The starting design is an 81-residue helical minibinder that rests its first and fourth helices against a bacterial RidA family protein.

Target sequence: MPEFPPAFNAPIASAGGWLAVSGQLAMQGGHLIEGGIGPETERVIDNIEQLLESEGARLQHVVKINVYLADLDDYAVMNETMARRFGAHRPARTTIGAQLVRGARVEMEVWAYTGSLG

Starting binder sequence: MRTRAERFRDELLDFLYLYYGGQNPDLRSAIREADLDDPETLEAVFDELFDVIRQIPDESLRRNAERRARRLRERMLRELR

The predicted pose of the binder on its target:
Amino acid sequence: MPEFPPAFNAPIASAGGWLAVSGQLAMQGGHLIEGGIGPETERVIDNIEQLLESEGARLQHVVKINVYLADLDDYAVMNETMARRFGAHRPARTTIGAQLVRGARVEMEVWAYTGSLG
Amino acid sequence: MRTRAERFRDELLDFLYLYYGGQNPDLRSAIREADLDDPETLEAVFDELFDVIRQIPDESLRRNAERRARRLRERMLRELR
């Protein structure tokens, strides 16, 4: 399995009440999982949630999501998975097709806000 | 359903991935083989992880990694109590 060089960037960064989460792949235990777009979308959201929780935030604090799909035919399953995981919360979202690292099907990055909203 | 030790192992391996792309075969092997339900062993794994983190050249990234590793350690030890 090819290895990446050491990361330039932090997996999550904070400033002024905002959290920026680097693009997450469906990694578990150091490996990209298999199982198709549904399980992979679930795993990506799990990984984002874990990073947010390490900074005291939850999925409900997400304001914006960028979704990158290797195959846009996967949109419907990805969308259904996100709808279930976010419950009633509806962040802003962009979804585009892109060639992804490691042969991933889906990558997501998020911005979350934990400050006071007046 | 994953056991606590399996979950701890996955989280530590994912930490190594996020900062090193999975590199550091000695630490990776130690994480895979350790009895992570044993607090002394879990502490020893974190001591090794902190040694690796201290080698990150960029101060901002090093501080980010250290803070997150300290929080991860605190949570895992709390779960063992």

The binder's first helix lies along target loops. Its Asp10, Leu13 and Asp14 meet the stretch from Gln28 to Gly30, Tyr17 packs on Met27 and Arg102, and Leu18 and Tyr19 cover Pro11. From the fourth helix, Leu61 and Asn64 reach the target's Ala10 and Ile12, while Arg67 and Arg71 meet a target helix at Glu55 and Ser54.

Nothing here is measured in a laboratory: structures and effects alike are computed predictions. Each design carries one replacement in the binder and is compared with the baseline, the best design up to that point.

The first design carries Y19V, and the predicted effect is strongly negative. In the baseline, Tyr19 packs on the target's Pro11 and makes a backbone-to-backbone hydrogen bond with Ala7. With valine, the binder cannot be placed with confidence. Valine has the same backbone groups, so the likely trouble is its side chain, which is too short to replace the ring and less suited to a helix.

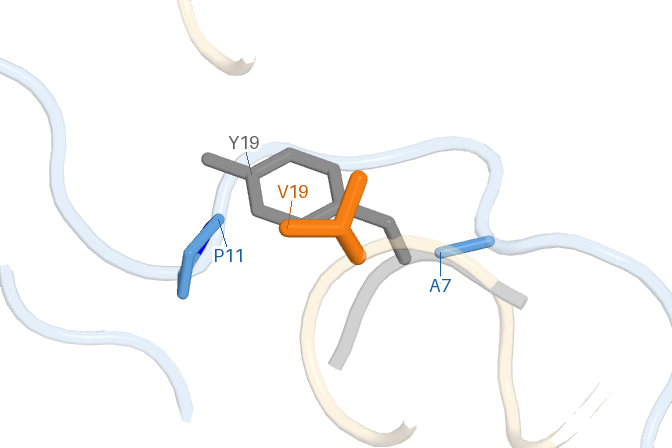
Y19V laid onto the baseline pose near the target's Ala7 and Pro11, with the old side chain in gray, the new one in orange and target residues in blue. These views use one predicted model apiece and draw its polar contacts as dashes; only those that persist from model to model count as bonds in the text.

P39V, in the third helix, has a neutral predicted effect. Neither proline nor valine keeps a steady contact with the target, so the interface has little to gain or lose here.

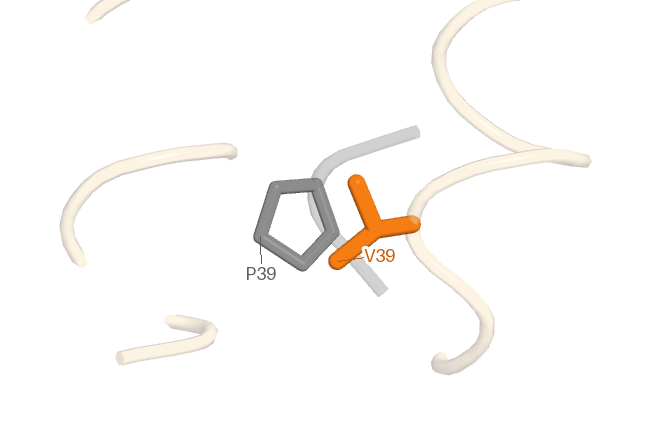
P39V, with no target residue close enough to be drawn.

For D26I, in the second helix, the predicted effect is also neutral. A charged side chain becomes hydrophobic, but neither engages the target steadily. The binder's Gln23 now packs on the target's Phe4, without noticeable benefit.

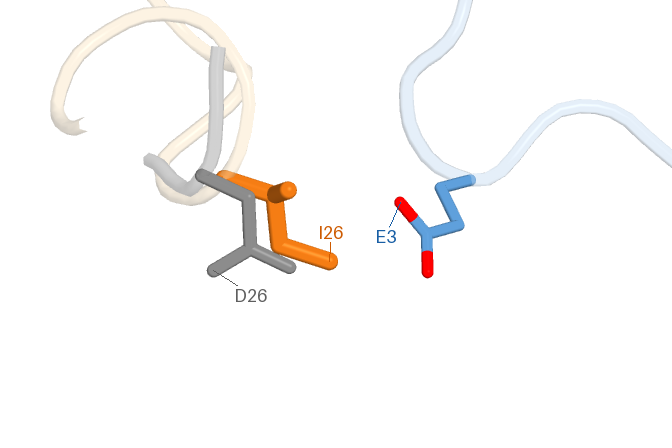
D26I and the target's Glu3.

L13H leaves the prediction essentially unchanged. Histidine packs on the target's Gly29 just as leucine does, which suggests that this spot accepts polar as well as hydrophobic bulk. Elsewhere, the binder's Gln23 and Leu61 pick up contacts with Phe4 and Pro6, respectively.

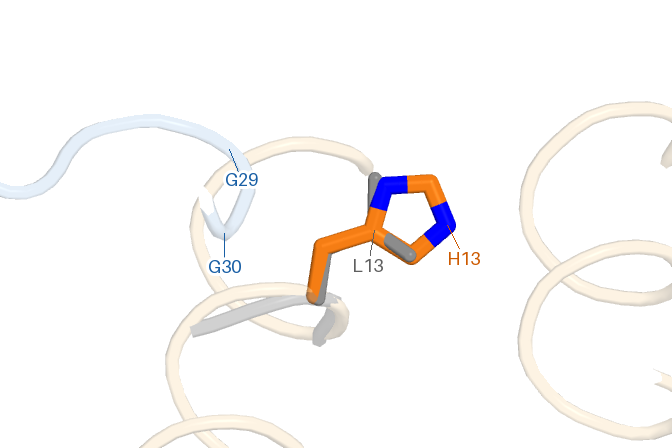
L13H beside the target's Gly29 and Gly30.

With D10M, the predicted effect is negative. Asp10 sits one helical turn from Leu13 and packs on the same target residue, Gly29, yet methionine here leaves the binding pose uncertain. A short, charged side chain may suit this exposed loop better than a long, hydrophobic one, though the contacts do not establish the cause.

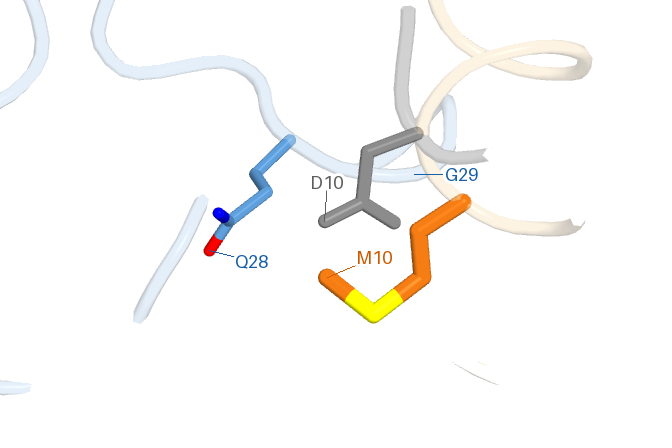
D10M beside the target's Gln28 and Gly29.

R68L, in the fourth helix, is neutral in its predicted effect. Arg68 only grazes the target's Pro11, Ile12, Leu51, Ser54 and Glu55, and leucine is just as loosely placed near Pro11, Leu51 and Ser54. Hydrophobic character alone brings no advantage in this setting.

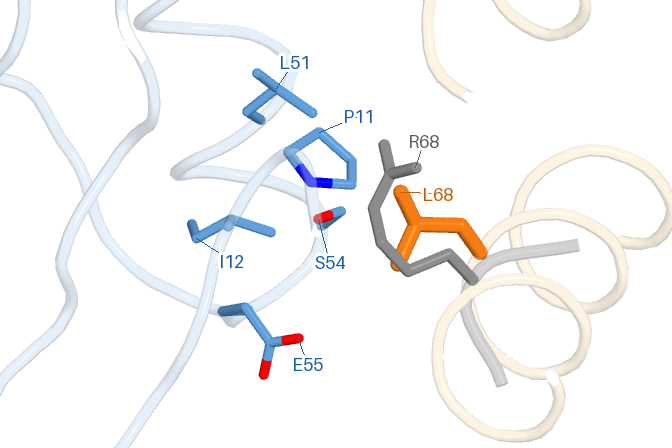
R68L among the target's Pro11, Ile12, Leu51, Ser54 and Glu55.

R2Y, in the loop at the binder's N-terminus, makes no appreciable predicted difference. Arginine and tyrosine both merely brush the target's Gln28, probably too lightly for their chemistry to matter.

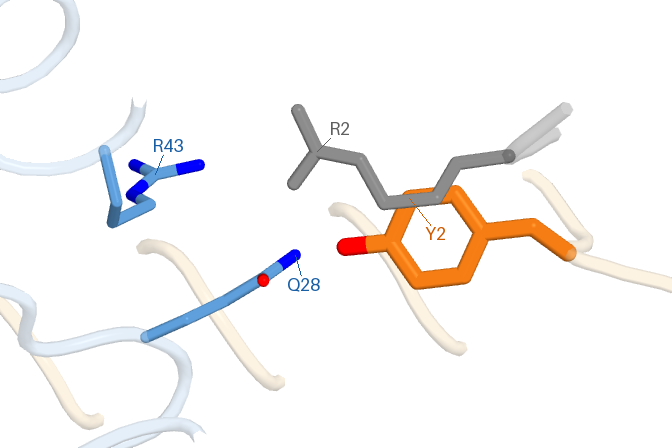
R2Y near the target's Gln28 and Arg43.

The predicted effect of R67K is neutral. Lysine preserves the salt bridge that arginine makes with the target's Glu55, so either positively charged side chain appears to serve.

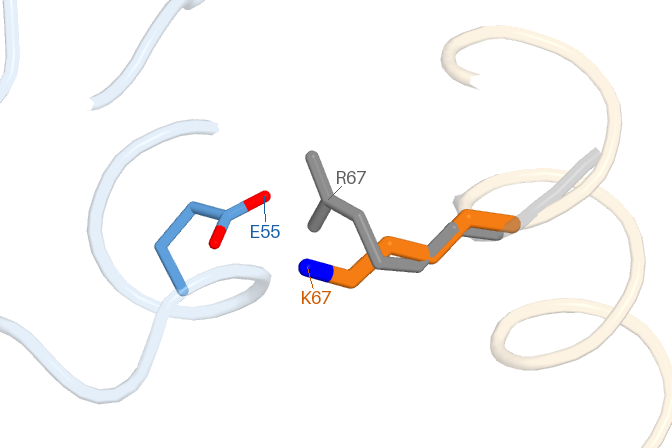
R67K opposite the target's Glu55.

Q23S, in the loop after the first helix, likewise comes out neutral. Gln23 lightly touches the target's Phe4, and the shorter serine has no steady contact at all. The Phe4 contact also turns up in the D26I, L13H, R68L and R67K designs without improving them, so it seems incidental. None of the replacements so far is carried forward.

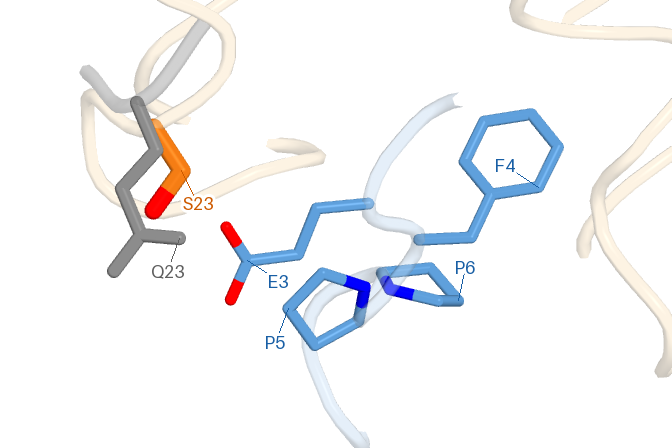
Q23S near the target's Glu3, Phe4, Pro5 and Pro6.

D14I has a large negative predicted effect. Asp14 packs on the target's Gln28 and hydrogen-bonds to the backbone of Gly29 and Gly30, whereas the isoleucine design has no reliable pose. Glycine leaves its backbone accessible, and a carboxylate is a good acceptor for backbone NH groups. Isoleucine's hydrocarbon side chain cannot make such bonds, which plausibly costs the first helix an anchor.

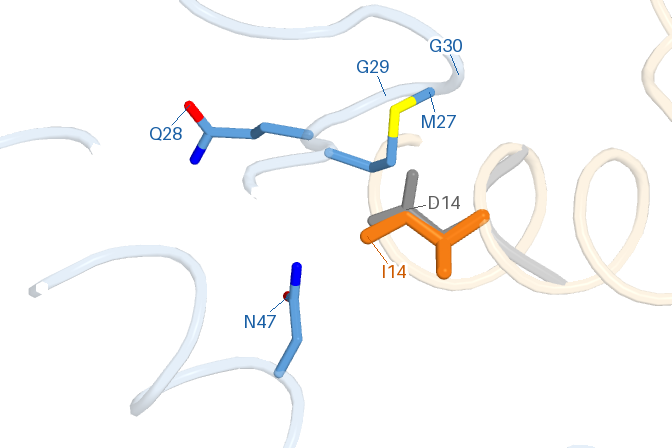
D14I laid onto the baseline pose, with the target's Met27, Gln28, Gly29, Gly30 and Asn47.

R71W has a large positive predicted effect. Arg71, in the fourth helix, hydrogen-bonds to the backbone of the target's Ser54. Tryptophan gives up that bond and packs across Gln50, Glu53 and Ser54. Although these residues are polar, their carbon atoms offer a surface that a broad, rigid ring can cover, probably better than a flexible arginine can.

Other binder residues also engage more closely: Arg68 gains a hydrogen bond to Gln50 and packs on Leu51, and Arg2 packs on Gln28. Part of the benefit may therefore come from better seating of the whole binder. The R71W design becomes the baseline.

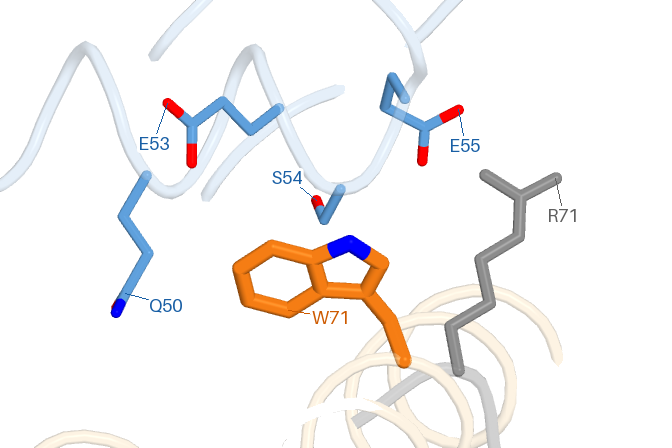
R71W against the target's Gln50, Glu53, Ser54 and Glu55.

On this baseline, N64A gives a negative predicted effect. Asn64 hydrogen-bonds to the backbone of Ile12, in a target strand. Alanine has no polar group for that job and only skims Glu55. In addition, the binder's Arg68 trades a hydrogen bond to Ser54 for simple packing, and Tyr17 loses contact with Arg102. The asparagine thus seems to help position the binder beyond its own site.

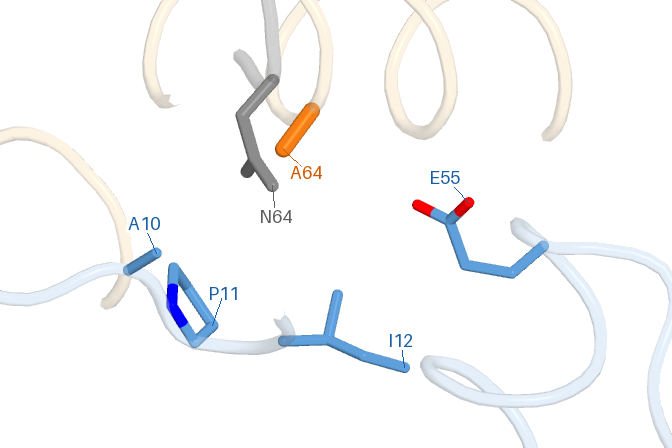
N64A with the target's Ala10, Pro11, Ile12 and Glu55.

R67K, now made alongside Trp71, again has a neutral predicted effect. The salt bridge to the target's Glu55 persists, supporting the view that arginine and lysine are interchangeable here. The baseline keeps Arg67.

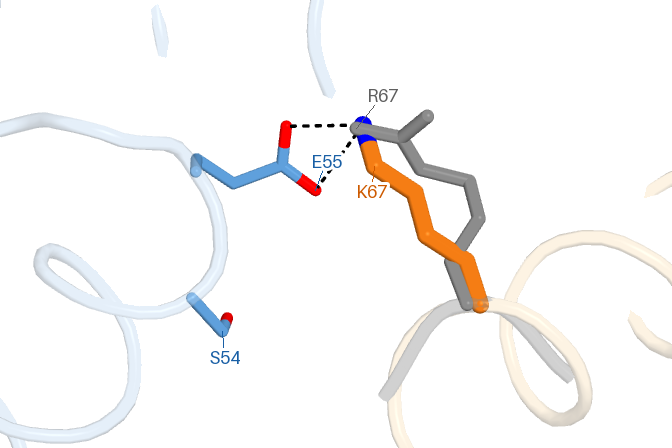
R67K near the target's Ser54 and Glu55.

For D14E, the predicted effect is strongly negative. Glutamate keeps the charge but loses aspartate's hydrogen bonds to Gly29 and Gly30, making only glancing contact with that target loop and Asn47. The binder's Asp10 switches from packing on Gln28 to hydrogen-bonding with it, while Arg2 loses Gln28 and Arg68 loses its bond to Gln50. One extra methylene apparently puts the carboxylate out of register with the loop.

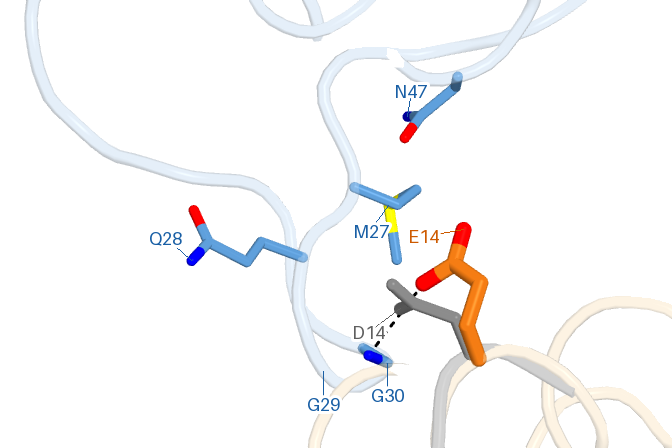
D14E with the target's Met27, Gln28, Gly29, Gly30 and Asn47.

D14H produces a negative predicted effect, though a less severe one. Histidine packs on the target's Met27 in place of aspartate's contacts with Gln28, Gly29 and Gly30, and the binder's Arg2 again loses Gln28. The new packing may offset some of the damage, but it does not make up for the backbone hydrogen bonds.

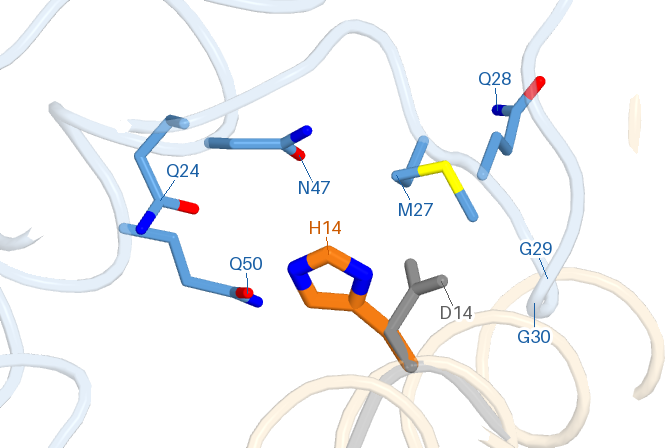
D14H among the target's Gln24, Met27, Gln28, Gly29, Gly30, Asn47 and Gln50.

With D14S, the predicted effect is large and negative. Serine still hydrogen-bonds to the backbone of the target's Gly29, but lacks the bond to Gly30 and the packing on Gln28. Taken with isoleucine, glutamate and histidine, this suggests that the site needs both a carboxylate and the right reach to engage the two glycines together. Asp14 stays.

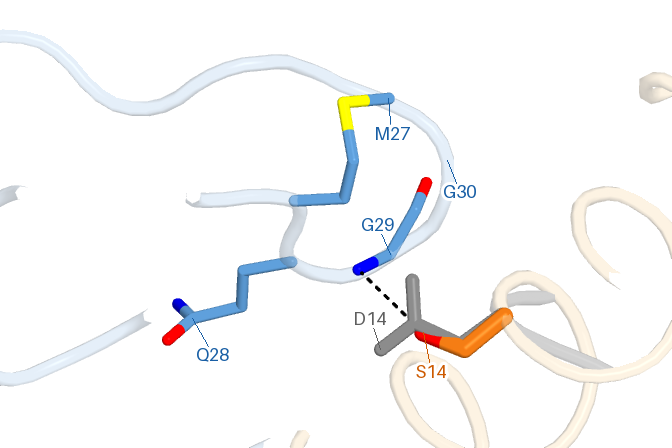
D14S beside the target's Met27, Gln28, Gly29 and Gly30.

The predicted effect of R68Y is positive. In the baseline, Arg68 hydrogen-bonds to the target's Gln50 and Ser54 and packs on Leu51. Tyrosine keeps a hydrogen bond to Gln50 and packs on both Leu51 and Ser54. The design improves even though the binder's Glu11 loses its own bond to Gln50. A ring with a polar tip probably suits this partly hydrophobic, partly polar patch. Leucine gave no gain here, but it was tried without Trp71, so the comparison is imperfect. R68Y is carried forward.

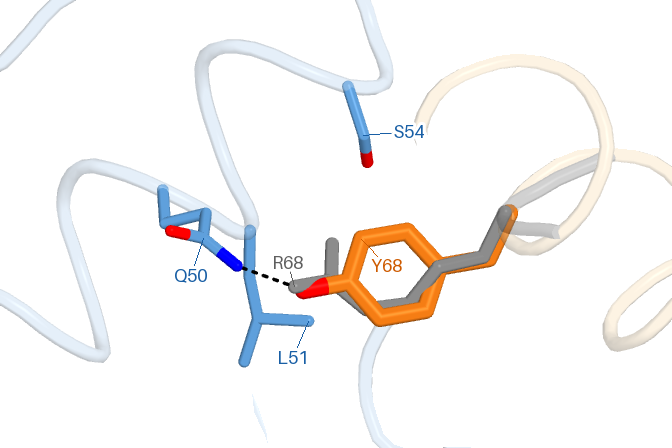
R68Y against the target's Gln50, Leu51 and Ser54.

The best design overall is R68Y+R71W. Its predicted interface is confident and much better than that of the starting design.

Final binder sequence: MRTRAERFRDELLDFLYLYYGGQNPDLRSAIREADLDDPETLEAVFDELFDVIRQIPDESLRRNAERYARWLRERMLRELR

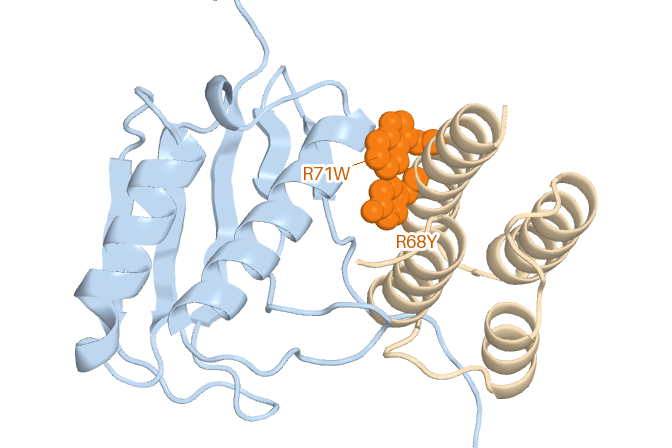
The final complex, with the target in pale blue, the binder in pale orange and the replaced side chains, Tyr68 and Trp71, as orange spheres.

Against this target, the predictions favor aromatic side chains on the helix that runs through Gln50 to Glu55. Tryptophan at binder position 71 covers Gln50, Glu53 and Ser54, and tyrosine at 68 adds packing on Leu51 while still bonding to Gln50. Next to them, either arginine or lysine at 67 pairs with Glu55.

Where the target exposes its backbone, the predictions favor short, well-placed polar groups: aspartate at binder position 14 for Gly29 and Gly30, and asparagine at 64 for Ile12. They also favor keeping the binder's Asp10 beside Gly29 and Tyr19 on Pro11. The replacements to avoid are valine at 19, methionine at 10, alanine at 64 and every alternative tried at 14, even the closely related glutamate. Binder positions 2, 13, 23, 26 and 39 each tolerate the one replacement tried, with no predicted gain.